# Substitutions in a minibinder against a turtle UPAR/Ly6 domain-containing protein

This site asks a binder to cover exposed hydrophobic side chains while satisfying the charged and polar groups beside them. It lies on a UPAR/Ly6 domain-containing protein from Testudines, whose strands and loops mix leucines and phenylalanines with basic residues, a histidine and accessible backbone. All structures and binding outcomes described here come from computation, and none has been measured.

Target sequence, possibly one domain of the protein: MKVFFVGLATLLCFAGAEALRCNVCKRKFLLFGCVQGAGEMTCGWRERCVNIKASLGKLPLYYRLNCTSVQNCGKVRASDESHLIYDYTCCNTDFCN

Starting minibinder, 63 residues: QEQEEKAIKMLIEFHKEMAETAIDMLKQIAEKNGEGEEKLEKFLKYVKKKEKILLEQLEEEHQ

Backbone model:
């Protein structure tokens, strides 16, 4: 009985210990690093680290780093209210973004 | 004309994004007793170069 509970508890700890950790940044520039909102975050279920390239037309402006739902990975999204275009690139190891 | 209106809106949006970034850098400089002024100066020069690239792209699209 006790060995079974310890084994089960260990498995649950490993499942929780494998939660993905990602860099967070509201605005990151290649030459200046993260200038706004620097931090880190533990992603939730079915989330991945993301590097979101924000462009104005064909002109790259900056990147955003975060966790995002896996369904957003590989998508290019345009806003109805702005001319910014967001290109989502995901990865799945700690701090890969 | 639709293309001219789009170009003006893109220029406005470019300056809005860059201004917000620069204002945040100014706040950080104030919090650190002036540390970071050189970084802001380099950033503003970078913004001027990016603005030139944007204007060139918009001129090419207008033709």
């Amino acid at each position: 009985m006790k060995v079974f509970f310890v084994g089960l508890a260990t498995l649950l700890c490993f499942a929780g210990a494998e939660a993905l950790r990602c860099n967070v940044c509201k605005r990151k520039f290649l030459l200046f690093g993260c200038v706004q909102g620097a931090g880190e975050m533990t992603c939730g279920w079915r989330e991945r680290c993301v590097n979101i390239k924000a462009s104005l037309g064909k002109l790259p402006l900056y990147y955003r780093l975060n966790c995002t739902s896996v369904q957003n990975c590989g998508k290019v999204r345009a806003s109805d209210e702005s001319h910014l275009i967001y290109d989502y690139t995901c990865c799945n190891t700690d701090f890969c973004n | 004309q639709e293309q001219e209106e789009k170009a003006i809106k893109m220029l406005i949006e470019f300056h809005k994004e860059m201004a917000e970034t620069a204002i945040d850098m100014l706040k950080q400089i104030a919090e650190k007793n002036g540390e970071g002024e050189e970084k802001l100066e380099k950033f503003l020069k970078y913004v001027k170069k990016k603005e030139k690239i944007l204007l060139e792209q918009l001129e090419e699209e207008h033709q």

The binder meets the site with two helices. Helix 1 runs from the target's His83 loop past Arg27 to Val35, while helix 2 lies against the target's Phe29, Phe32 and Leu59. Each mutant is made from the running best, initially the starting design, and compared with it. Substituted residues always belong to the binder.

1. Glu13 to Asp makes predicted affinity fall sharply. In helix 1, Glu13 rests against the target's Leu56 and hydrogen-bonds to its Ser82 and His83. Aspartate is one carbon shorter and may not reach that loop in this background, but the mutant has no reliable pose in which to check.

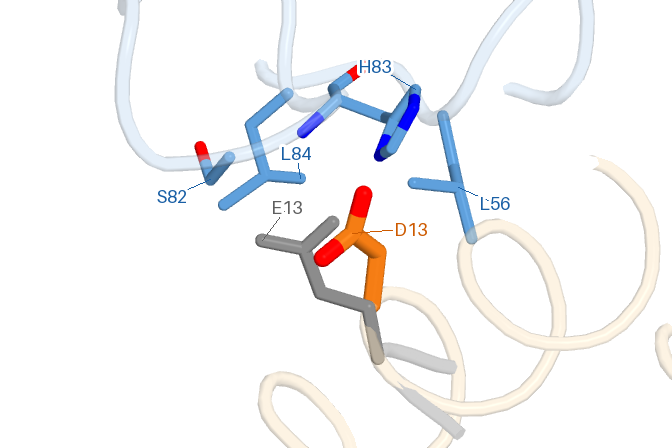
Glu13 to Asp, overlaid on the earlier pose, with the old side chain gray, the new one orange and target Leu56, Ser82, His83 and Leu84 blue. The close-ups each come from a single predicted structure, whose polar contacts are dashed; a bond that most other predictions lack is treated as absent in the text.

2. With Tyr46 to Phe, the design is predicted to bind far worse. Tyr46, in helix 2, sits among the target's Phe29, Leu31 and Phe32. Only a hydroxyl is removed, yet the binder can no longer be placed with confidence, which the original contacts do not explain.

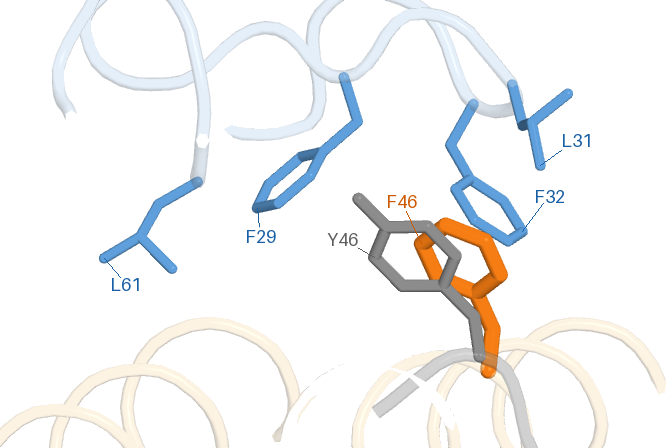
Tyr46 to Phe, overlaid on the earlier pose, beside target Phe29, Leu31, Phe32 and Leu61.

3. Lys50 to Ala leaves predicted affinity about the same. Alanine gives up a hydrogen bond to the backbone of target Pro60 and only grazes target Leu59, and binder Glu13 loses its hydrogen bonds. New contacts may compensate: binder Glu17 reaches target Leu84, and binder Gln57 engages target Gly57 and Lys58. The starting design remains the running best.

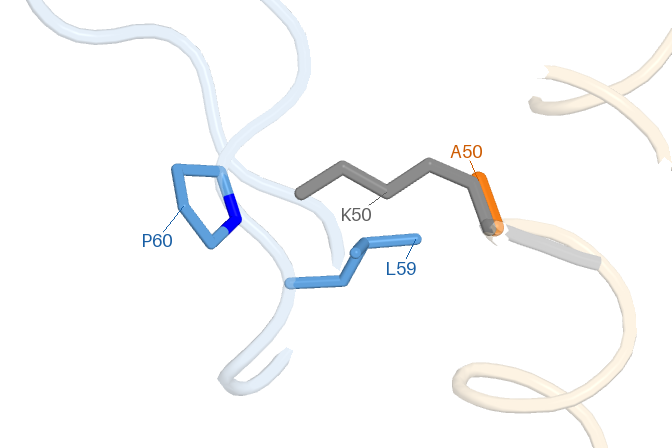
Lys50 to Ala beside target Leu59 and Pro60.

4. Lys9 to Ser, Lys42 to Met, Tyr46 to Phe and Lys50 to Ala are made together, and the modelled interaction gets stronger. Ser9 hydrogen-bonds to target His83, which lysine simply leaned on, and Met42 offers target Phe32 an uncharged neighbour. Phe46 stays against target Phe29 and Phe32, while Ala50 just brushes target Leu59. Elsewhere, binder Thr21 gains a hydrogen bond to target Arg27, though binder Glu20 loses its salt bridge to target Lys26. No single substitution can take the credit, but Phe46 is evidently tolerated in this company. All four are carried forward.

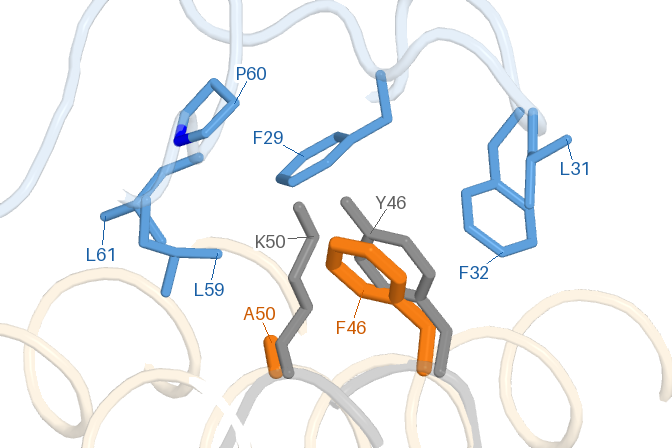
Tyr46 to Phe and Lys50 to Ala among target Phe29, Phe32, Leu59 and their neighbours.

5. Glu13 to Asp, now made on the new running best, increases predicted affinity. Here Glu13 bonds to target Ser82 and the His83 backbone but has lost the histidine's side chain. Asp13 gives up the serine bond and engages both parts of the histidine. The contrast with mutant 1 suggests that the preferred length depends on the surrounding binder residues. Asp13 is kept.

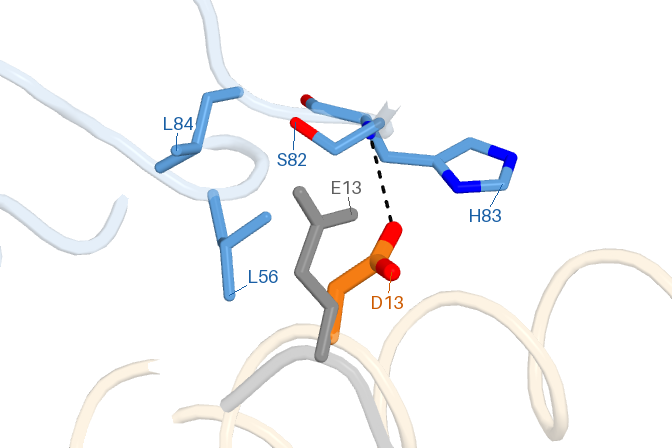
Glu13 to Asp beside target Leu56, Ser82, His83 and Leu84.

6. After Gly36 to Met, predicted affinity rises. Glycine has no side chain and makes no lasting contact, whereas methionine reaches from helix 2 to target Val35. Covering more of that nonpolar surface probably accounts for the gain, and Met36 joins the running best.

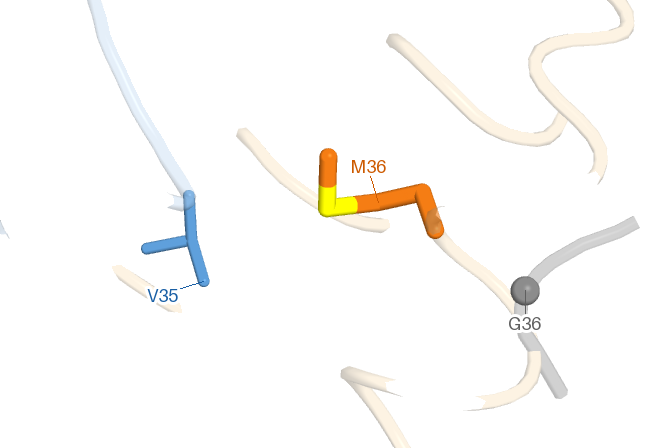
Gly36 to Met beside target Val35.

7. Met10 to Asp makes the modelled interaction much weaker. Methionine lies across target Leu56 and His83. Aspartate hydrogen-bonds to the histidine but leaves the leucine, which also loses touch with binder Asp13. A polar bond seems a poor exchange for hydrophobic cover here.

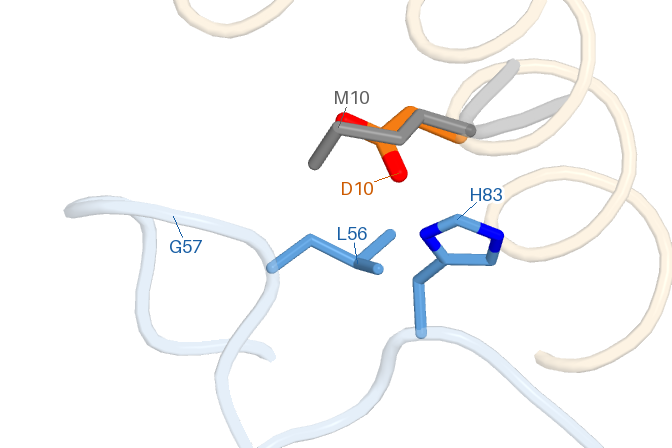
Met10 to Asp beside target Leu56, Gly57 and His83.

8. With Glu37 to Lys, predicted affinity is essentially unchanged. Neither side chain contacts the target consistently, which probably explains why reversing the charge matters so little. A new hydrogen bond from the backbone of binder Glu17 to target Arg27 brings no clear benefit, and Glu37 stays.

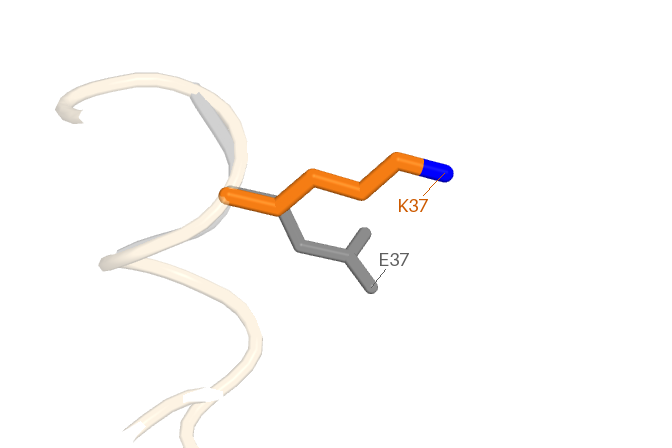
Glu37 to Lys, with no target residue near enough to draw.

9. The Phe43 to Trp mutant is predicted to bind much worse. Either ring meets target Phe29 and Phe32, but with tryptophan, binder Lys39 loses its packing against target Phe32 and Val35 and its hydrogen bond to the target's Cys34 backbone. The larger ring may disturb this neighbour, one helical turn away.

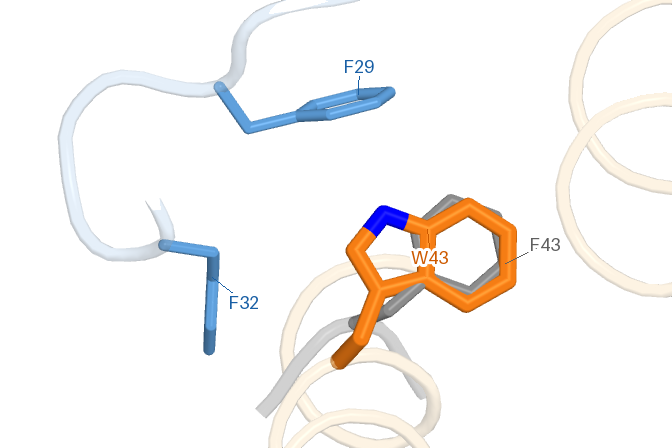
Phe43 to Trp beside target Phe29 and Phe32.

10. Thr21 to Ile has little effect on predicted affinity. Isoleucine still touches target Arg27 and Phe29 and adds target Tyr62, but cannot make threonine's hydrogen bond to the arginine. The added packing may offset this and some contacts lost elsewhere along helix 1. The running best keeps Thr21.

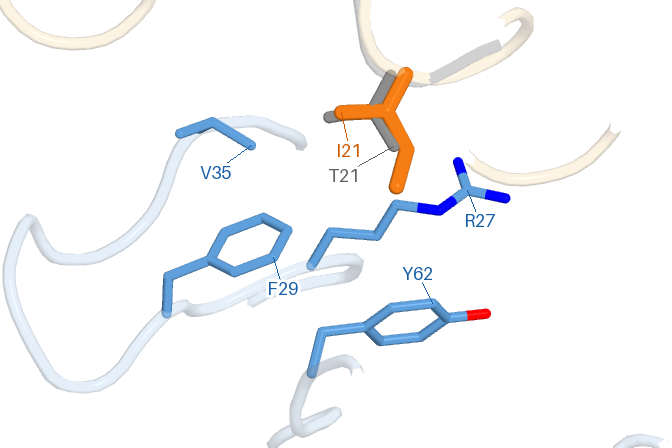
Thr21 to Ile among target Arg27, Phe29, Val35 and Tyr62.

11. On changing Phe14 to Gly, predicted affinity decreases steeply. The ring normally covers target Leu56 and Leu61, and without it no dependable binding arrangement emerges. Glycine probably leaves a hydrophobic gap and may also loosen helix 1.

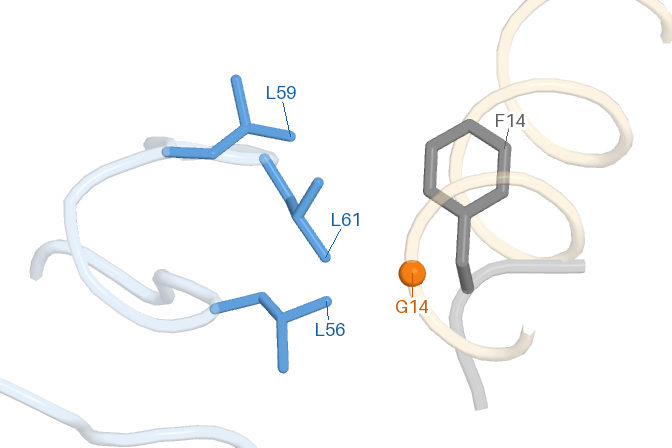
Phe14 to Gly beside target Leu56, Leu59 and Leu61.

12. Gln28 to Thr gives a far weaker modelled interaction. Glutamine's amide hydrogen-bonds to the backbone of target Val35, while threonine, apparently too short, finds no stable partner on the target. A new bond between binder Asp24 and target Gln36 does not make up the difference.

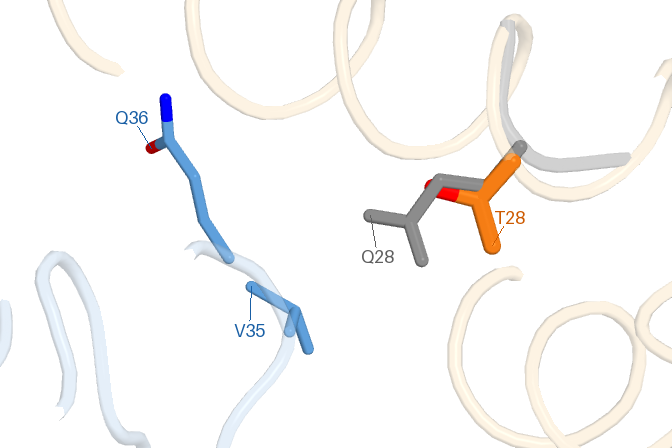
Gln28 to Thr beside target Val35 and Gln36.

13. The Glu20 to Asp mutant is predicted to bind about as well as the running best. Glutamate forms salt bridges with target Lys26 and Arg27, whereas aspartate scarcely reaches the arginine. These bridges seem to add little, perhaps because water competes for the charges. The substitution is not kept.

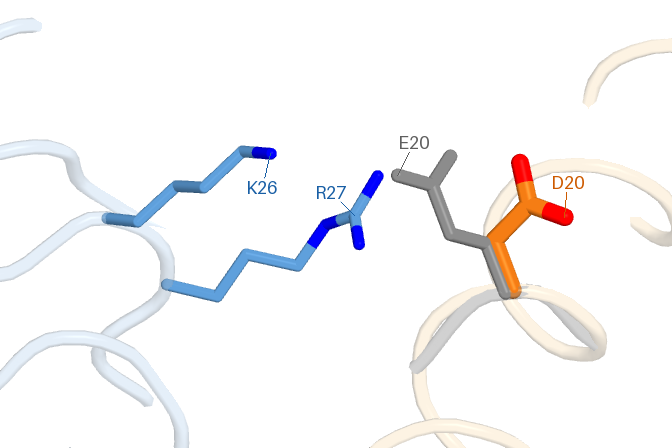
Glu20 to Asp beside target Lys26 and Arg27.

14. Combining Thr21 to Glu, Gln28 to Ala, Phe43 to Val and Gln57 to Asp makes predicted affinity fall a long way. The set removes the amides that bond to the target backbone at Val35 and Lys58, shrinks the partner of target Phe32 and puts a charge near target Phe29. The pose is uncertain, and the loss cannot be assigned to any one change.

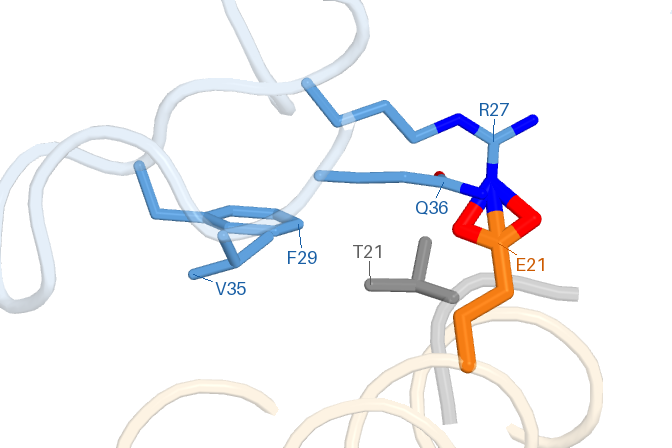
Thr21 to Glu among target Arg27, Phe29, Val35 and Gln36.

15. With Phe46 to Leu, the modelled interaction gets much weaker. Phe46 spans target Phe29, Phe32 and Leu61. Leucine is also hydrophobic but yields no convincing pose, suggesting that this patch needs the size or flat face of a ring.

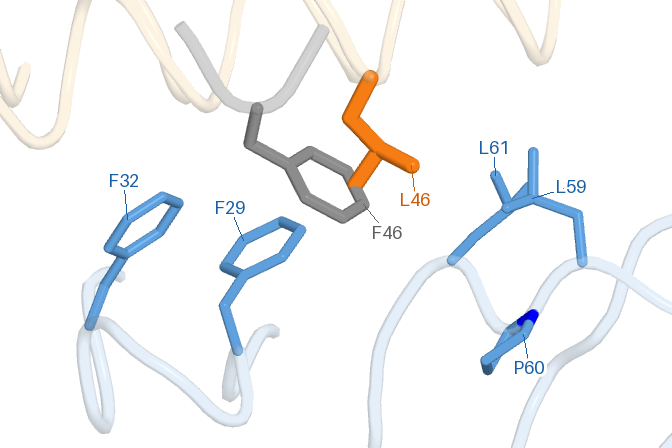
Phe46 to Leu among target Phe29, Phe32, Leu61 and their neighbours.

16. Gln57 to Met decreases predicted affinity greatly. Glutamine lies against target Gly57 and Lys58 and hydrogen-bonds to the latter's backbone. Methionine touches target Lys58 and Leu59 without that bond, and packing is also lost at binder Asp13, Lys39 and Ala50. The amide may help hold the binder in register.

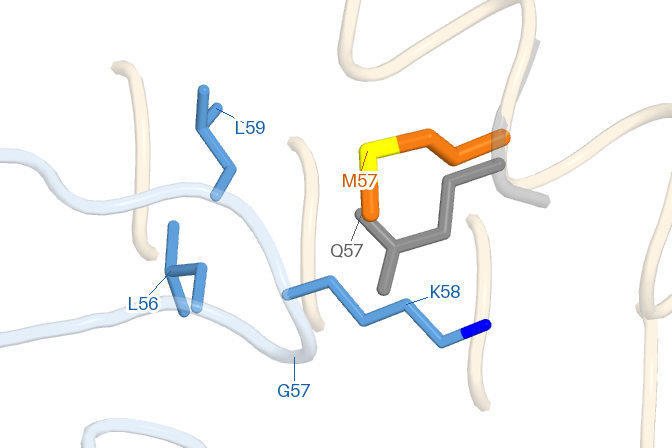
Gln57 to Met beside target Leu56, Gly57, Lys58 and Leu59.

17. A mutant carrying Ser9 to Arg, Glu17 to Val, Met42 to Ala and Phe46 to Trp is predicted to bind far worse. Val17 cannot keep the salt bridge to target Arg27 or the hydrogen bond to target Tyr62. Arg9 touches target His83 without serine's bond, and Ala42 no longer reaches target Leu31, while Trp46 retains phenylalanine's partners. The lost polar bonds are a plausible cause, but no substitution is isolated.

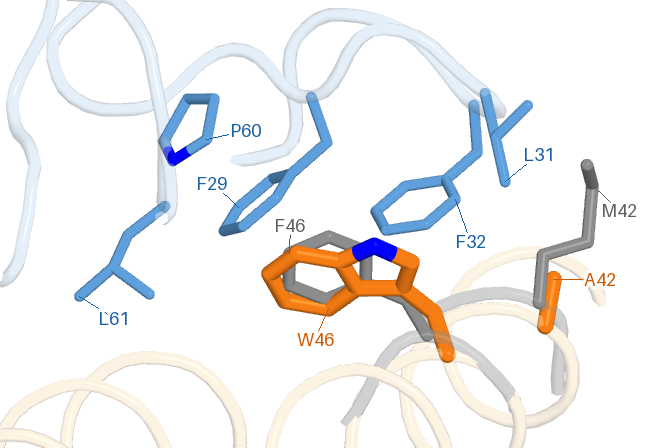
Phe46 to Trp and Met42 to Ala among target Phe29, Leu31, Phe32, Pro60 and Leu61.

18. After Met18 to Arg, predicted affinity falls sharply. Methionine rests on target Leu61, and the mutant cannot be reliably positioned. A positive charge probably suits neither that leucine nor the target's nearby basic residues.

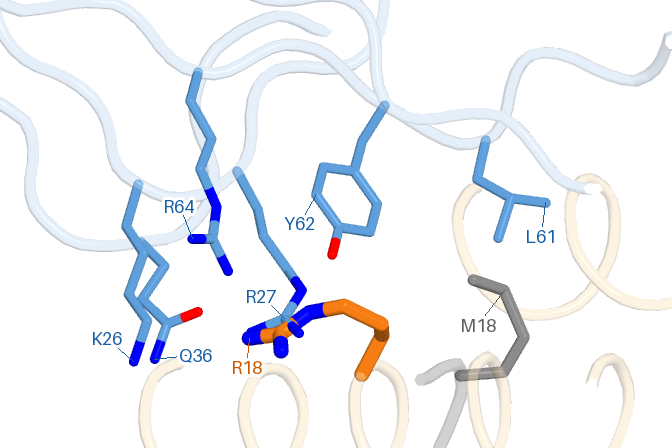
Met18 to Arg, overlaid on the earlier pose, near target Lys26, Arg27, Leu61, Tyr62 and Arg64.

The best design overall is mutant 6, which carries Lys9 to Ser, Glu13 to Asp, Gly36 to Met, Lys42 to Met, Tyr46 to Phe and Lys50 to Ala. It is predicted to bind far better than the starting design, with a confidently modelled interface.

Final sequence: QEQEEKAISMLIDFHKEMAETAIDMLKQIAEKNGEMEEKLEMFLKFVKKAEKILLEQLEEEHQ

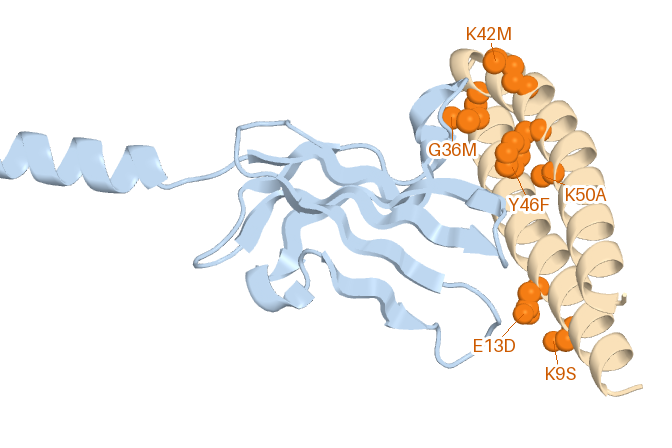
The final complex, with the target pale blue, the binder pale orange and side chains that differ from the start as orange spheres.

## What the predictions favor

The predictions favor hydrophobic cover along both helices. Binder Met10, Phe14 and Met18 shield the target's Leu56 and Leu61, binder Phe43 and Phe46 meet its Phe29 and Phe32, and binder Met36 extends the cover to its Val35. Size appears to matter, since phenylalanine is preferred to tryptophan at 43 and to leucine at 46. Aspartate at 10, glycine at 14 and arginine at 18 are best avoided.

Around this core, they favor polar side chains of suitable reach: glutamines at 28 and 57 to bond to the target backbone, and aspartate at 13 for target His83 once the substitutions of mutant 4 are present. Ser9 and Glu17 also make polar bonds, though neither is tested alone. Positions 20, 21, 37 and 50 tolerate the single substitutions tried. Asp13 and Phe46 each lower predicted affinity when made alone in the starting design, yet both belong to the best one, so their value should be judged together with the surrounding sequence.